A lone tryptophan sits on a strand beside an arginine-rich helix in the target, a YbaB/EbfC DNA-binding family protein from Amycolatopsis. Together with nearby loops, these form the site for the nanobody described here. Every structure and outcome below is computed, with each verdict resting on a predicted interface rather than an experiment.

Target sequence: MSYQDELYHLAREIDATVAAVEQAATGAARNRVTWMLPGELGSVTVTGAGELVDVSVDVAAMKDYSTASLSRQLLLGIQRAEETAARRFETAIAAVRDEERLV

Starting nanobody: QVQLVESGGGLVQSGDSLRLSCTASGRTFSDLFMGWYRQAPGKRRELVADISISGIAIYADSVKGRFTISRDNTKDTVYLQMNSLKPEDTAVYYCNAQDVDELEDYWGKGTQVTVSS

The predicted pose of the binder on its target:
């Protein structure tokens, strides 16, 4: 096998690995994560990339919350959803890296 | 199923400190969001402090600077260090957990904290 043949094979392996990682990242980013707020107050939905998509608050539950308490609960829900999305993204990338031998 | 067991409550004087503990079982602890809530008689349950799976803490304004939440993933335990306690901190304190893989949360049975003047 010539030196040029070895470089060609390496370049193709690198390209395939990059494509597999990019496809896994795109797939993970499209997944949505919905998190329930404690006490059934509602839910928060983010993308797999952590972008906020939706906030849903149960109107019946709102009557007993102050504005400050509600805001704190929403912050909590957004943070939980974003960390979950980040965890799932890392897991998806790690799975591709193990299969493709990325380090 | 996640089981949560609180401890460390009691009767103390204003200005005293207490440390609450909550031990979790039934799931991988590092995958649990953990929090402390409290409920005084005749009032709704309210957030006191939360600690995320990466260790980021959120506090209610009424306890900032006095209370500290922390977690020890080797002991499957979350702590609430309560300093400079006030009579308005009197409540049943509940541990809360939510697994990254589940939509529902779990609650402990609670531990009473009473702060006398």
């Amino acid at each position: 096998m010539s030196y040029q043949d070895e470089l060609y094979h390496l370049a193709r392996e690198i390209d395939a690995t990059v494509a597999a990682v990019e496809q896994a990242a795109t797939g993970a980013a499209r997944n949505r994560v919905t998190w329930m707020l404690p006490g059934e107050l509602g839910s928060v939905t983010v993308t797999g990339a952590g972008e906020l998509v939706d906030v849903s608050v149960d109107v019946a539950a709102m009557k007993d919350y102050s504005t400050a308490s509600l805001s704190r609960q929403l912050l909590l829900g957004i943070q939980r959803a974003e960390e979950t999305a980040a965890r799932r993204f890392e897991t998806a990338i790690a799975a591709v890296r193990d299969e493709e031998r990325l380090v | 199923q996640v089981q949560l067991v609180e401890s460390g409550g009691g009767l103390v004087q204003s200005g005293d400190s207490l440390r609450l503990s909550c031990t979790a079982s039934g799931r991988t602890f590092s995958d649990l969001f953990m929090g402390w809530y409290r409920q005084a008689p005749g009032k709704r349950r309210e957030l006191v402090a939360d600690i995320s799976i990466s260790g980021i803490a959120i506090y209610a304004d009424s306890v900032k600077g006095r209370f500290t939440i922390s977690r020890d993933n080797t002991k499957d335990t979350v702590y609430l260090q309560m300093n400079s306690l006030k009579p308005e901190d009197t409540a049943v304190y509940y541990c809360n957990a939510q697994d990254v893989d589940e939509l529902e949360d779990y609650w402990g049975k609670g531990t009473q904290v009473t702060v006398s003047s």

Numbering runs sequentially along each chain and follows no antibody scheme. Each mutant is made from, and compared with, the incumbent, the best design so far.

## Mutant 1

Asp50Tyr + Ile58Val ranks lower than the starting design. In CDR2, Asp50 forms a salt bridge with target Arg80, and Ile58 lies against target Leu75, Leu76 and Gln79. The mutant cannot be placed reliably, so lost charge pairing and reduced hydrophobic contact are only possible causes.

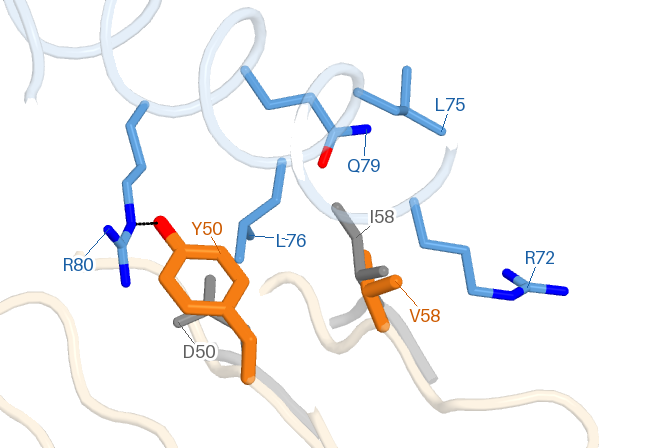
Asp50Tyr + Ile58Val, with old side chains in gray, new ones in orange and target residues, including Leu76 and Arg80, in blue. Here and below, any dashes link polar atoms that lie close in one sampled model; only those that persist from model to model count as bonds in the text.

## Mutant 2

Glu102Tyr, in CDR3, is expected to hurt. The original glutamate only grazes target Trp35, and no dependable binding arrangement emerges for the tyrosine, so contacts do not explain the decline.

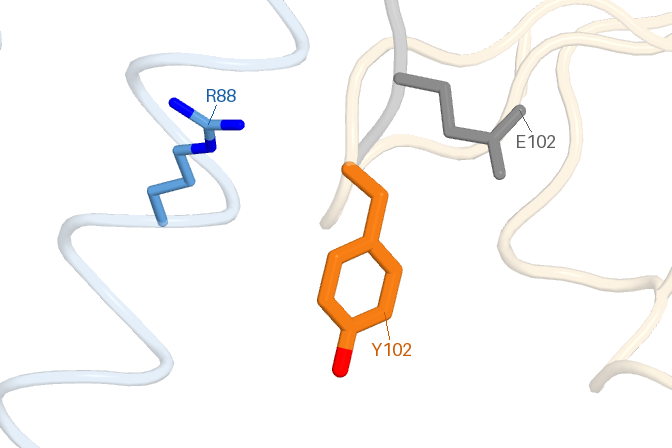
Glu102Tyr near target Arg88.

## Mutant 3

With Phe33Met + Asp105Glu, the modelled interface deteriorates. Phe33 in CDR1 rests against target Trp35, Arg80 and Glu83, whereas Asp105 in CDR3 scarcely reaches target Pro38 and Gly39. Losing a central aromatic ring is the likelier cost, although the mutant's geometry is uncertain.

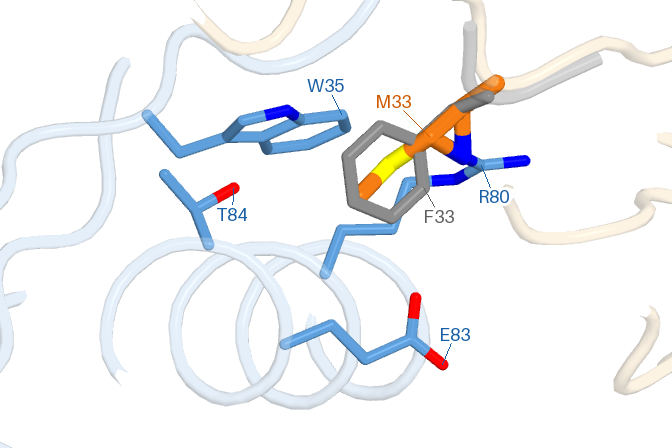
Phe33Met among target Trp35, Arg80, Glu83 and Thr84.

## Mutant 4

Ser52His + Ser54Tyr ranks worse. Both CDR2 serines hydrogen-bond to target Glu83, as suits small hydroxyl groups beside a carboxylate. Two rings may crowd this spot, but there is no trustworthy structure to confirm it.

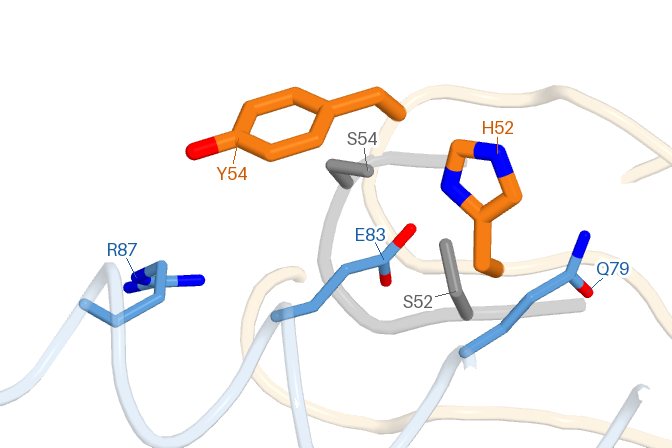
Ser52His + Ser54Tyr beside target Gln79, Glu83 and Arg87.

## Mutant 5

Ala57Ile ranks higher and becomes the incumbent. Neither side chain at this CDR2 position keeps contact with the target. In CDR3, however, Val100 now meets target Thr84 and Leu103 meets target Trp35, suggesting an indirect effect on how the binder sits.

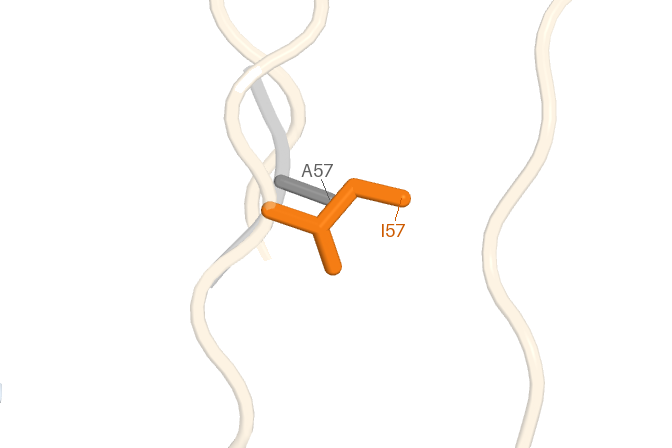
Ala57Ile, with no target residue close enough to draw.

## Mutant 6

Phe33Arg + Ile53Tyr leaves the ranking essentially unchanged and is not kept. Binder Arg33 gains a salt bridge to target Glu83 and a hydrogen bond to target Gln79, but lies near the like charge of target Arg80. In CDR2, Tyr53 leans on that same glutamate, while Ser52 and Ser54 lose their hydrogen bonds to it. These losses may cancel the gains, which include new CDR3 contacts.

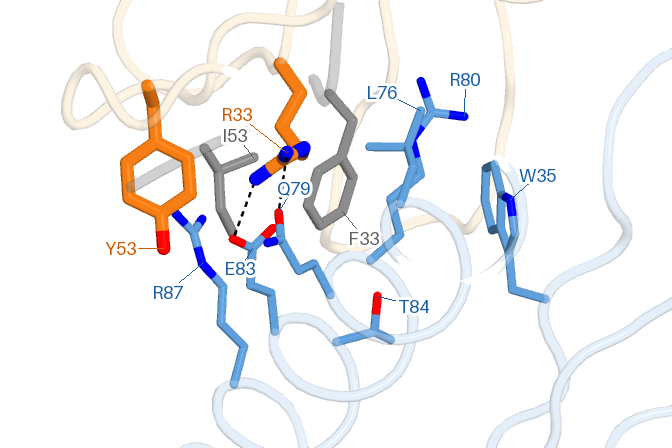
Phe33Arg + Ile53Tyr with target Gln79, Arg80, Glu83 and their neighbours.

## Mutant 7

Glu102Thr + Leu103Gly is predicted to stabilize the complex, and both CDR3 changes are carried forward. Thr102 has no persistent contact, and Gly103 gives up most of the leucine's packing against target Trp35. Binder Asp101, though, gains a salt bridge with target Arg87. A more flexible, less acidic loop may settle more easily against the helix.

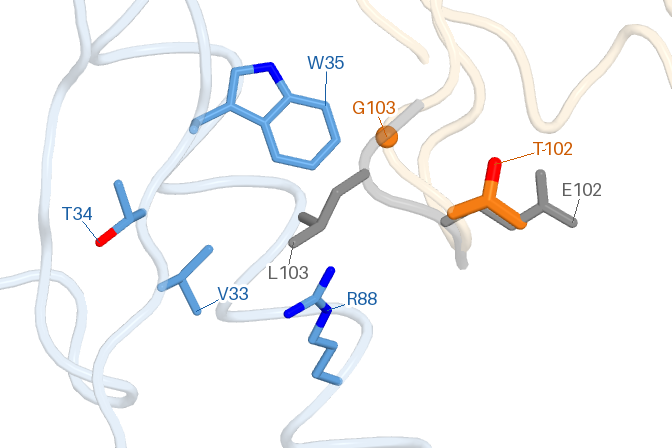
Glu102Thr + Leu103Gly near target Val33, Thr34, Trp35 and Arg88.

## Mutant 8

Met34Tyr + Asp50Lys ranks far lower. Lysine puts a positive charge where binder Asp50 pairs with target Arg80, plausibly turning attraction into repulsion. Met34 in CDR1 hardly contacts that arginine, and a tyrosine there could disturb the nanobody's own packing. The complex is too uncertain to check either idea.

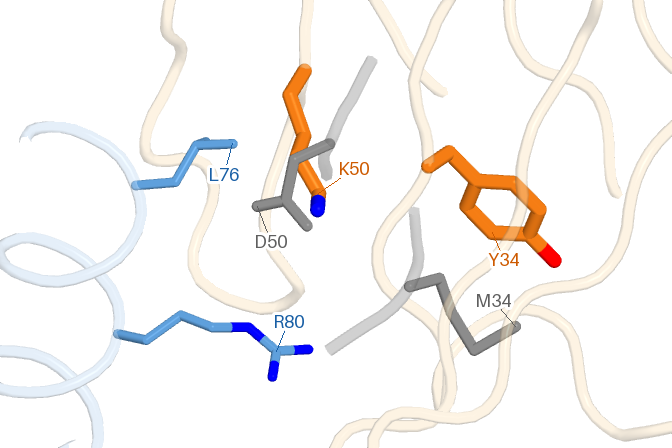
Met34Tyr + Asp50Lys beside target Leu76 and Arg80.

## Mutant 9

With Phe33Tyr + Val100Ala, the modelled interface improves, giving a new incumbent. Binder Tyr33 keeps the ring's contacts and adds hydrogen bonds to target Thr84 and the backbone of target Arg80. Ala100 in CDR3 loosens the valine's contact with target Thr84 and Arg87, while framework Tyr37 shifts from target Pro38 to target Tyr65 and Gln73. The added hydroxyl is a plausible contributor, though its effect is not isolated.

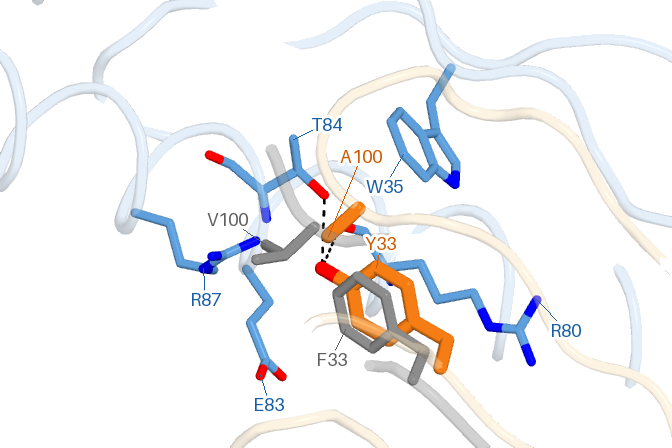
Phe33Tyr + Val100Ala among target Trp35, Arg80, Glu83, Thr84 and Arg87.

## Mutant 10

Ile58Trp + Asp105Glu ranks better, and both changes are retained. Binder position 58 moves from target Leu75 and Leu76 to target Arg72, whose flat, charged end suits an aromatic partner. The longer binder Glu105 lies against target Pro38 and hydrogen-bonds to the backbone of target Glu40 as well as Gly39, despite the nearby like charge.

Elsewhere, binder Asp50 now pairs with target Arg72, binder Tyr33 hydrogen-bonds to target Glu83, and the backbone of binder Ala100 bonds to target Arg87. Binder Asp31 loses its salt bridge to that last arginine.

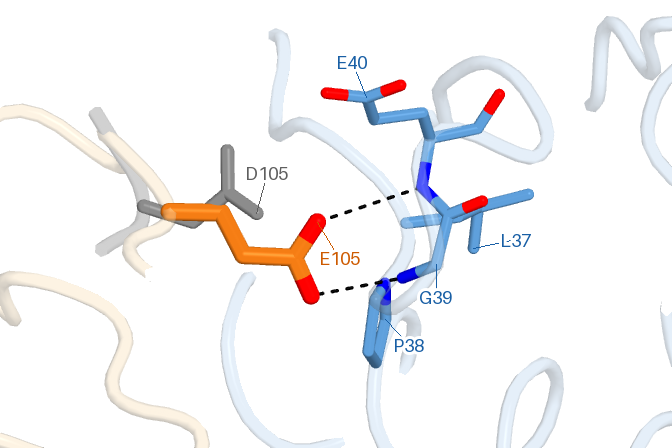
Asp105Glu beside target Leu37, Pro38, Gly39 and Glu40.

## Mutant 11

Tyr33Asp + Gly103Met is expected to hurt considerably. Binder Asp33 forms a salt bridge with target Arg80, and binder Met103 contacts target Thr34 and Trp35. These gains apparently cannot offset losing the ring, its hydrogen bond to target Glu83, and the bond from binder Glu105 to the target Glu40 backbone.

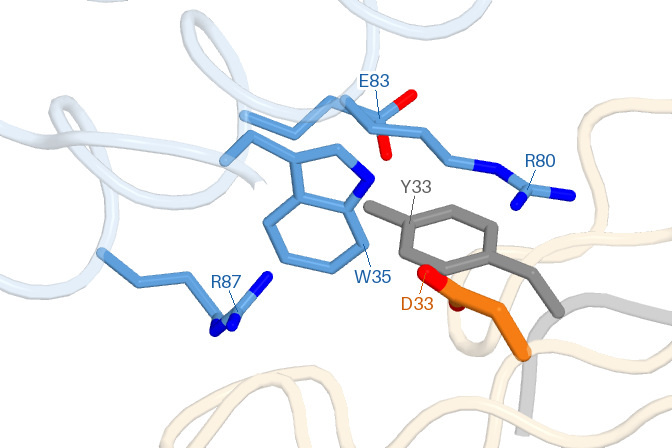
Tyr33Asp among target Trp35, Arg80, Glu83 and Arg87.

## Mutant 12

Asp99Leu + Gly103Tyr, both in CDR3, ranks much worse. Leu99 loses the aspartate's faint contact with target Trp35, while Tyr103 settles against that ring. The backbone hydrogen bond from binder Ala100 to target Arg87 disappears, suggesting that the new side chains distort the loop.

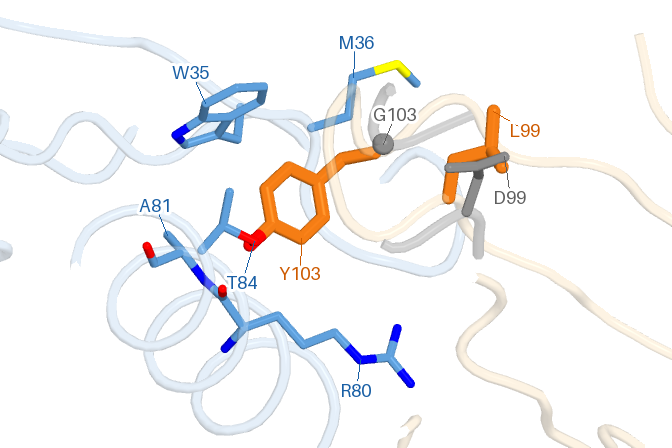
Asp99Leu + Gly103Tyr near target Trp35, Met36, Arg80 and Thr84.

## Mutant 13

Tyr33Phe + Glu105Asp is predicted to destabilize the complex markedly. Binder Phe33 cannot hydrogen-bond to target Glu83, and the shorter binder Asp105 bonds to the target backbone at Gly39 but no longer at Glu40. Binder Asp50 returns to target Arg80, and binder Ala100 releases target Arg87. Two small truncations thus seem to undo a wider network.

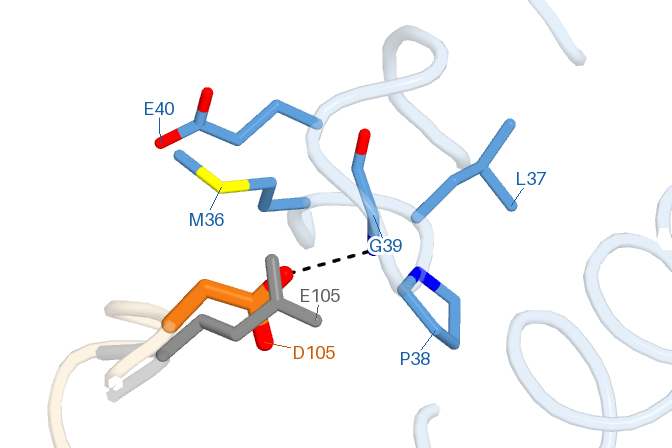
Glu105Asp alongside target Met36 through Glu40.

## Mutant 14

Tyr33Phe + Ala100Val ranks lower. Binder Phe33 trades the hydrogen bond to target Glu83 for broader packing, and the backbone at binder position 100 bonds to target Thr84 instead of Arg87. Although binder Asp31 and Ser54 recover polar contacts, the tyrosine and alanine pair is again preferred, as in mutant 9.

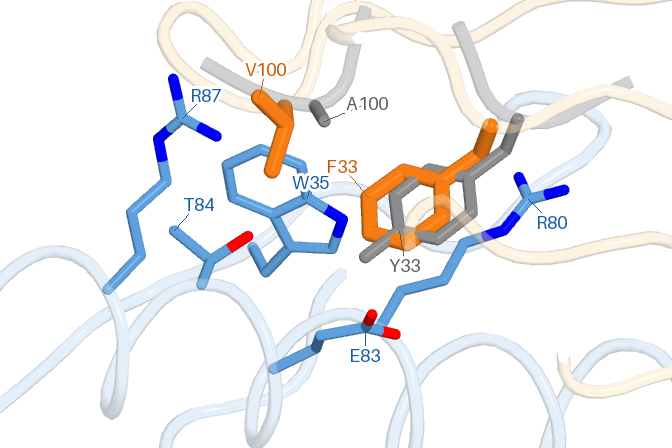
Tyr33Phe + Ala100Val with target Trp35, Arg80, Glu83, Thr84 and Arg87.

## Mutant 15

Under Asp50Glu + Trp58Leu, the modelled interface deteriorates. Binder Glu50 pairs with target Arg80 rather than Arg72, and binder Leu58 touches target Arg72 and Leu76. Framework Asp61 picks up a salt bridge to target Arg72, but that arginine seems better served by Asp50 and Trp58 together.

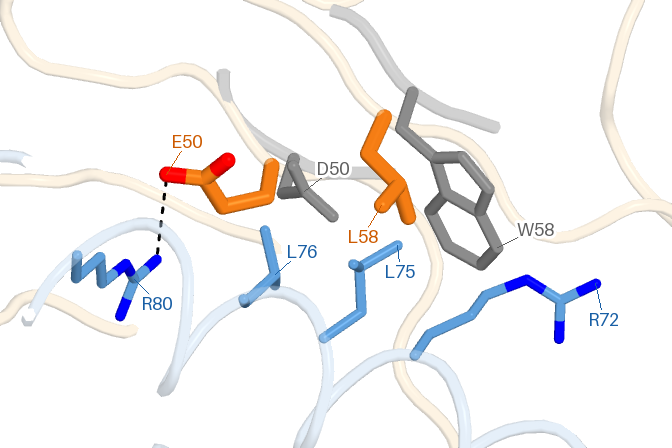
Asp50Glu + Trp58Leu beside target Arg72, Leu75, Leu76 and Arg80.

## Mutant 16

Thr102Asp ranks worse. The threonine only brushes target Trp35, and the aspartate makes no lasting contact. Binder Ala100 loses its hydrogen bond to target Arg87, so the cost probably arises through the shape of CDR3.

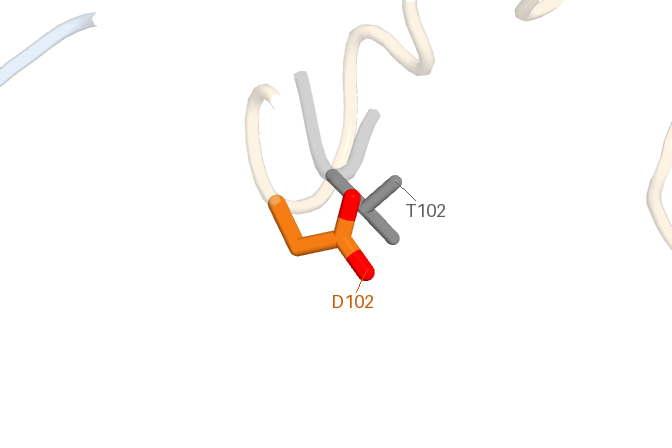
Thr102Asp, with no target residue near enough to show.

## Mutant 17

Thr102Asp + Glu105Asp ranks far lower. Binder Asp102 stays at the margin of target Trp35, while binder Asp105 contacts target Met36 and loses the backbone bonds to target Gly39 and Glu40. Binder Gln98 stops packing against the tryptophan, and binder Ala100 again loses its hydrogen bond. Comparison with mutant 16 suggests that shortening residue 105 carries its own cost.

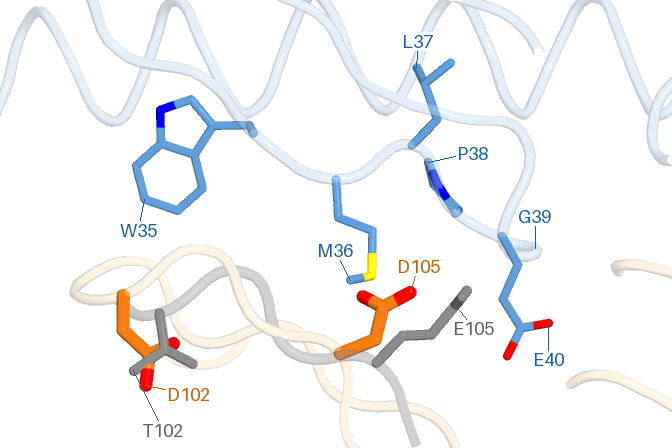
Thr102Asp + Glu105Asp alongside target Trp35 through Glu40.

## The final design

The best design is mutant 10, which carries Phe33Tyr + Ala57Ile + Ile58Trp + Val100Ala + Glu102Thr + Leu103Gly + Asp105Glu. It ranks far higher than the start, and its interface is predicted with confidence.

Final sequence: QVQLVESGGGLVQSGDSLRLSCTASGRTFSDLYMGWYRQAPGKRRELVADISISGIIWYADSVKGRFTISRDNTKDTVYLQMNSLKPEDTAVYYCNAQDADTGEEYWGKGTQVTVSS

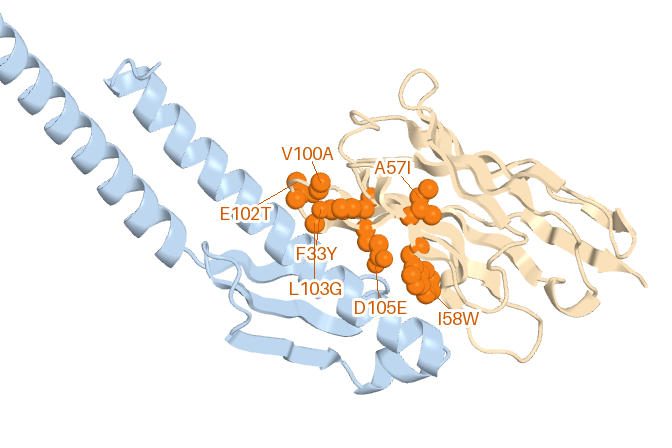
The final complex, with the target in pale blue, the binder in pale orange and side chains that differ from the start as orange spheres.

## What the predictions favor

Along the target helix, the predictions favor aromatic rings and a short acid: binder Tyr33 against target Arg80 and Glu83, and binder Trp58 and Asp50 around target Arg72. At binder position 105 they favor glutamate, long enough to reach the backbone of target Gly39 and Glu40. Small residues at binder positions 100, 102 and 103 appear to help CDR3 present its backbone to target Arg87, and binder Ile57 seems to help indirectly. Most of these preferences come from paired changes, so individual credit is tentative.

Positions never varied also carry the modelled interface. Binder Gln98 hydrogen-bonds to target Trp35, Met36 and Arg80. Framework Tyr37, Arg44, Arg45 and Leu47 cover target Lys63 through Ser66 and the adjoining helix.

The predictions disfavor lysine or tyrosine at binder position 50, paired rings at 52 and 54, tyrosine or aspartate at 102, bulk at 103, and loss of either Tyr33 or the reach of Glu105. An extra salt bridge or more contact with target Trp35 is not by itself expected to improve binding.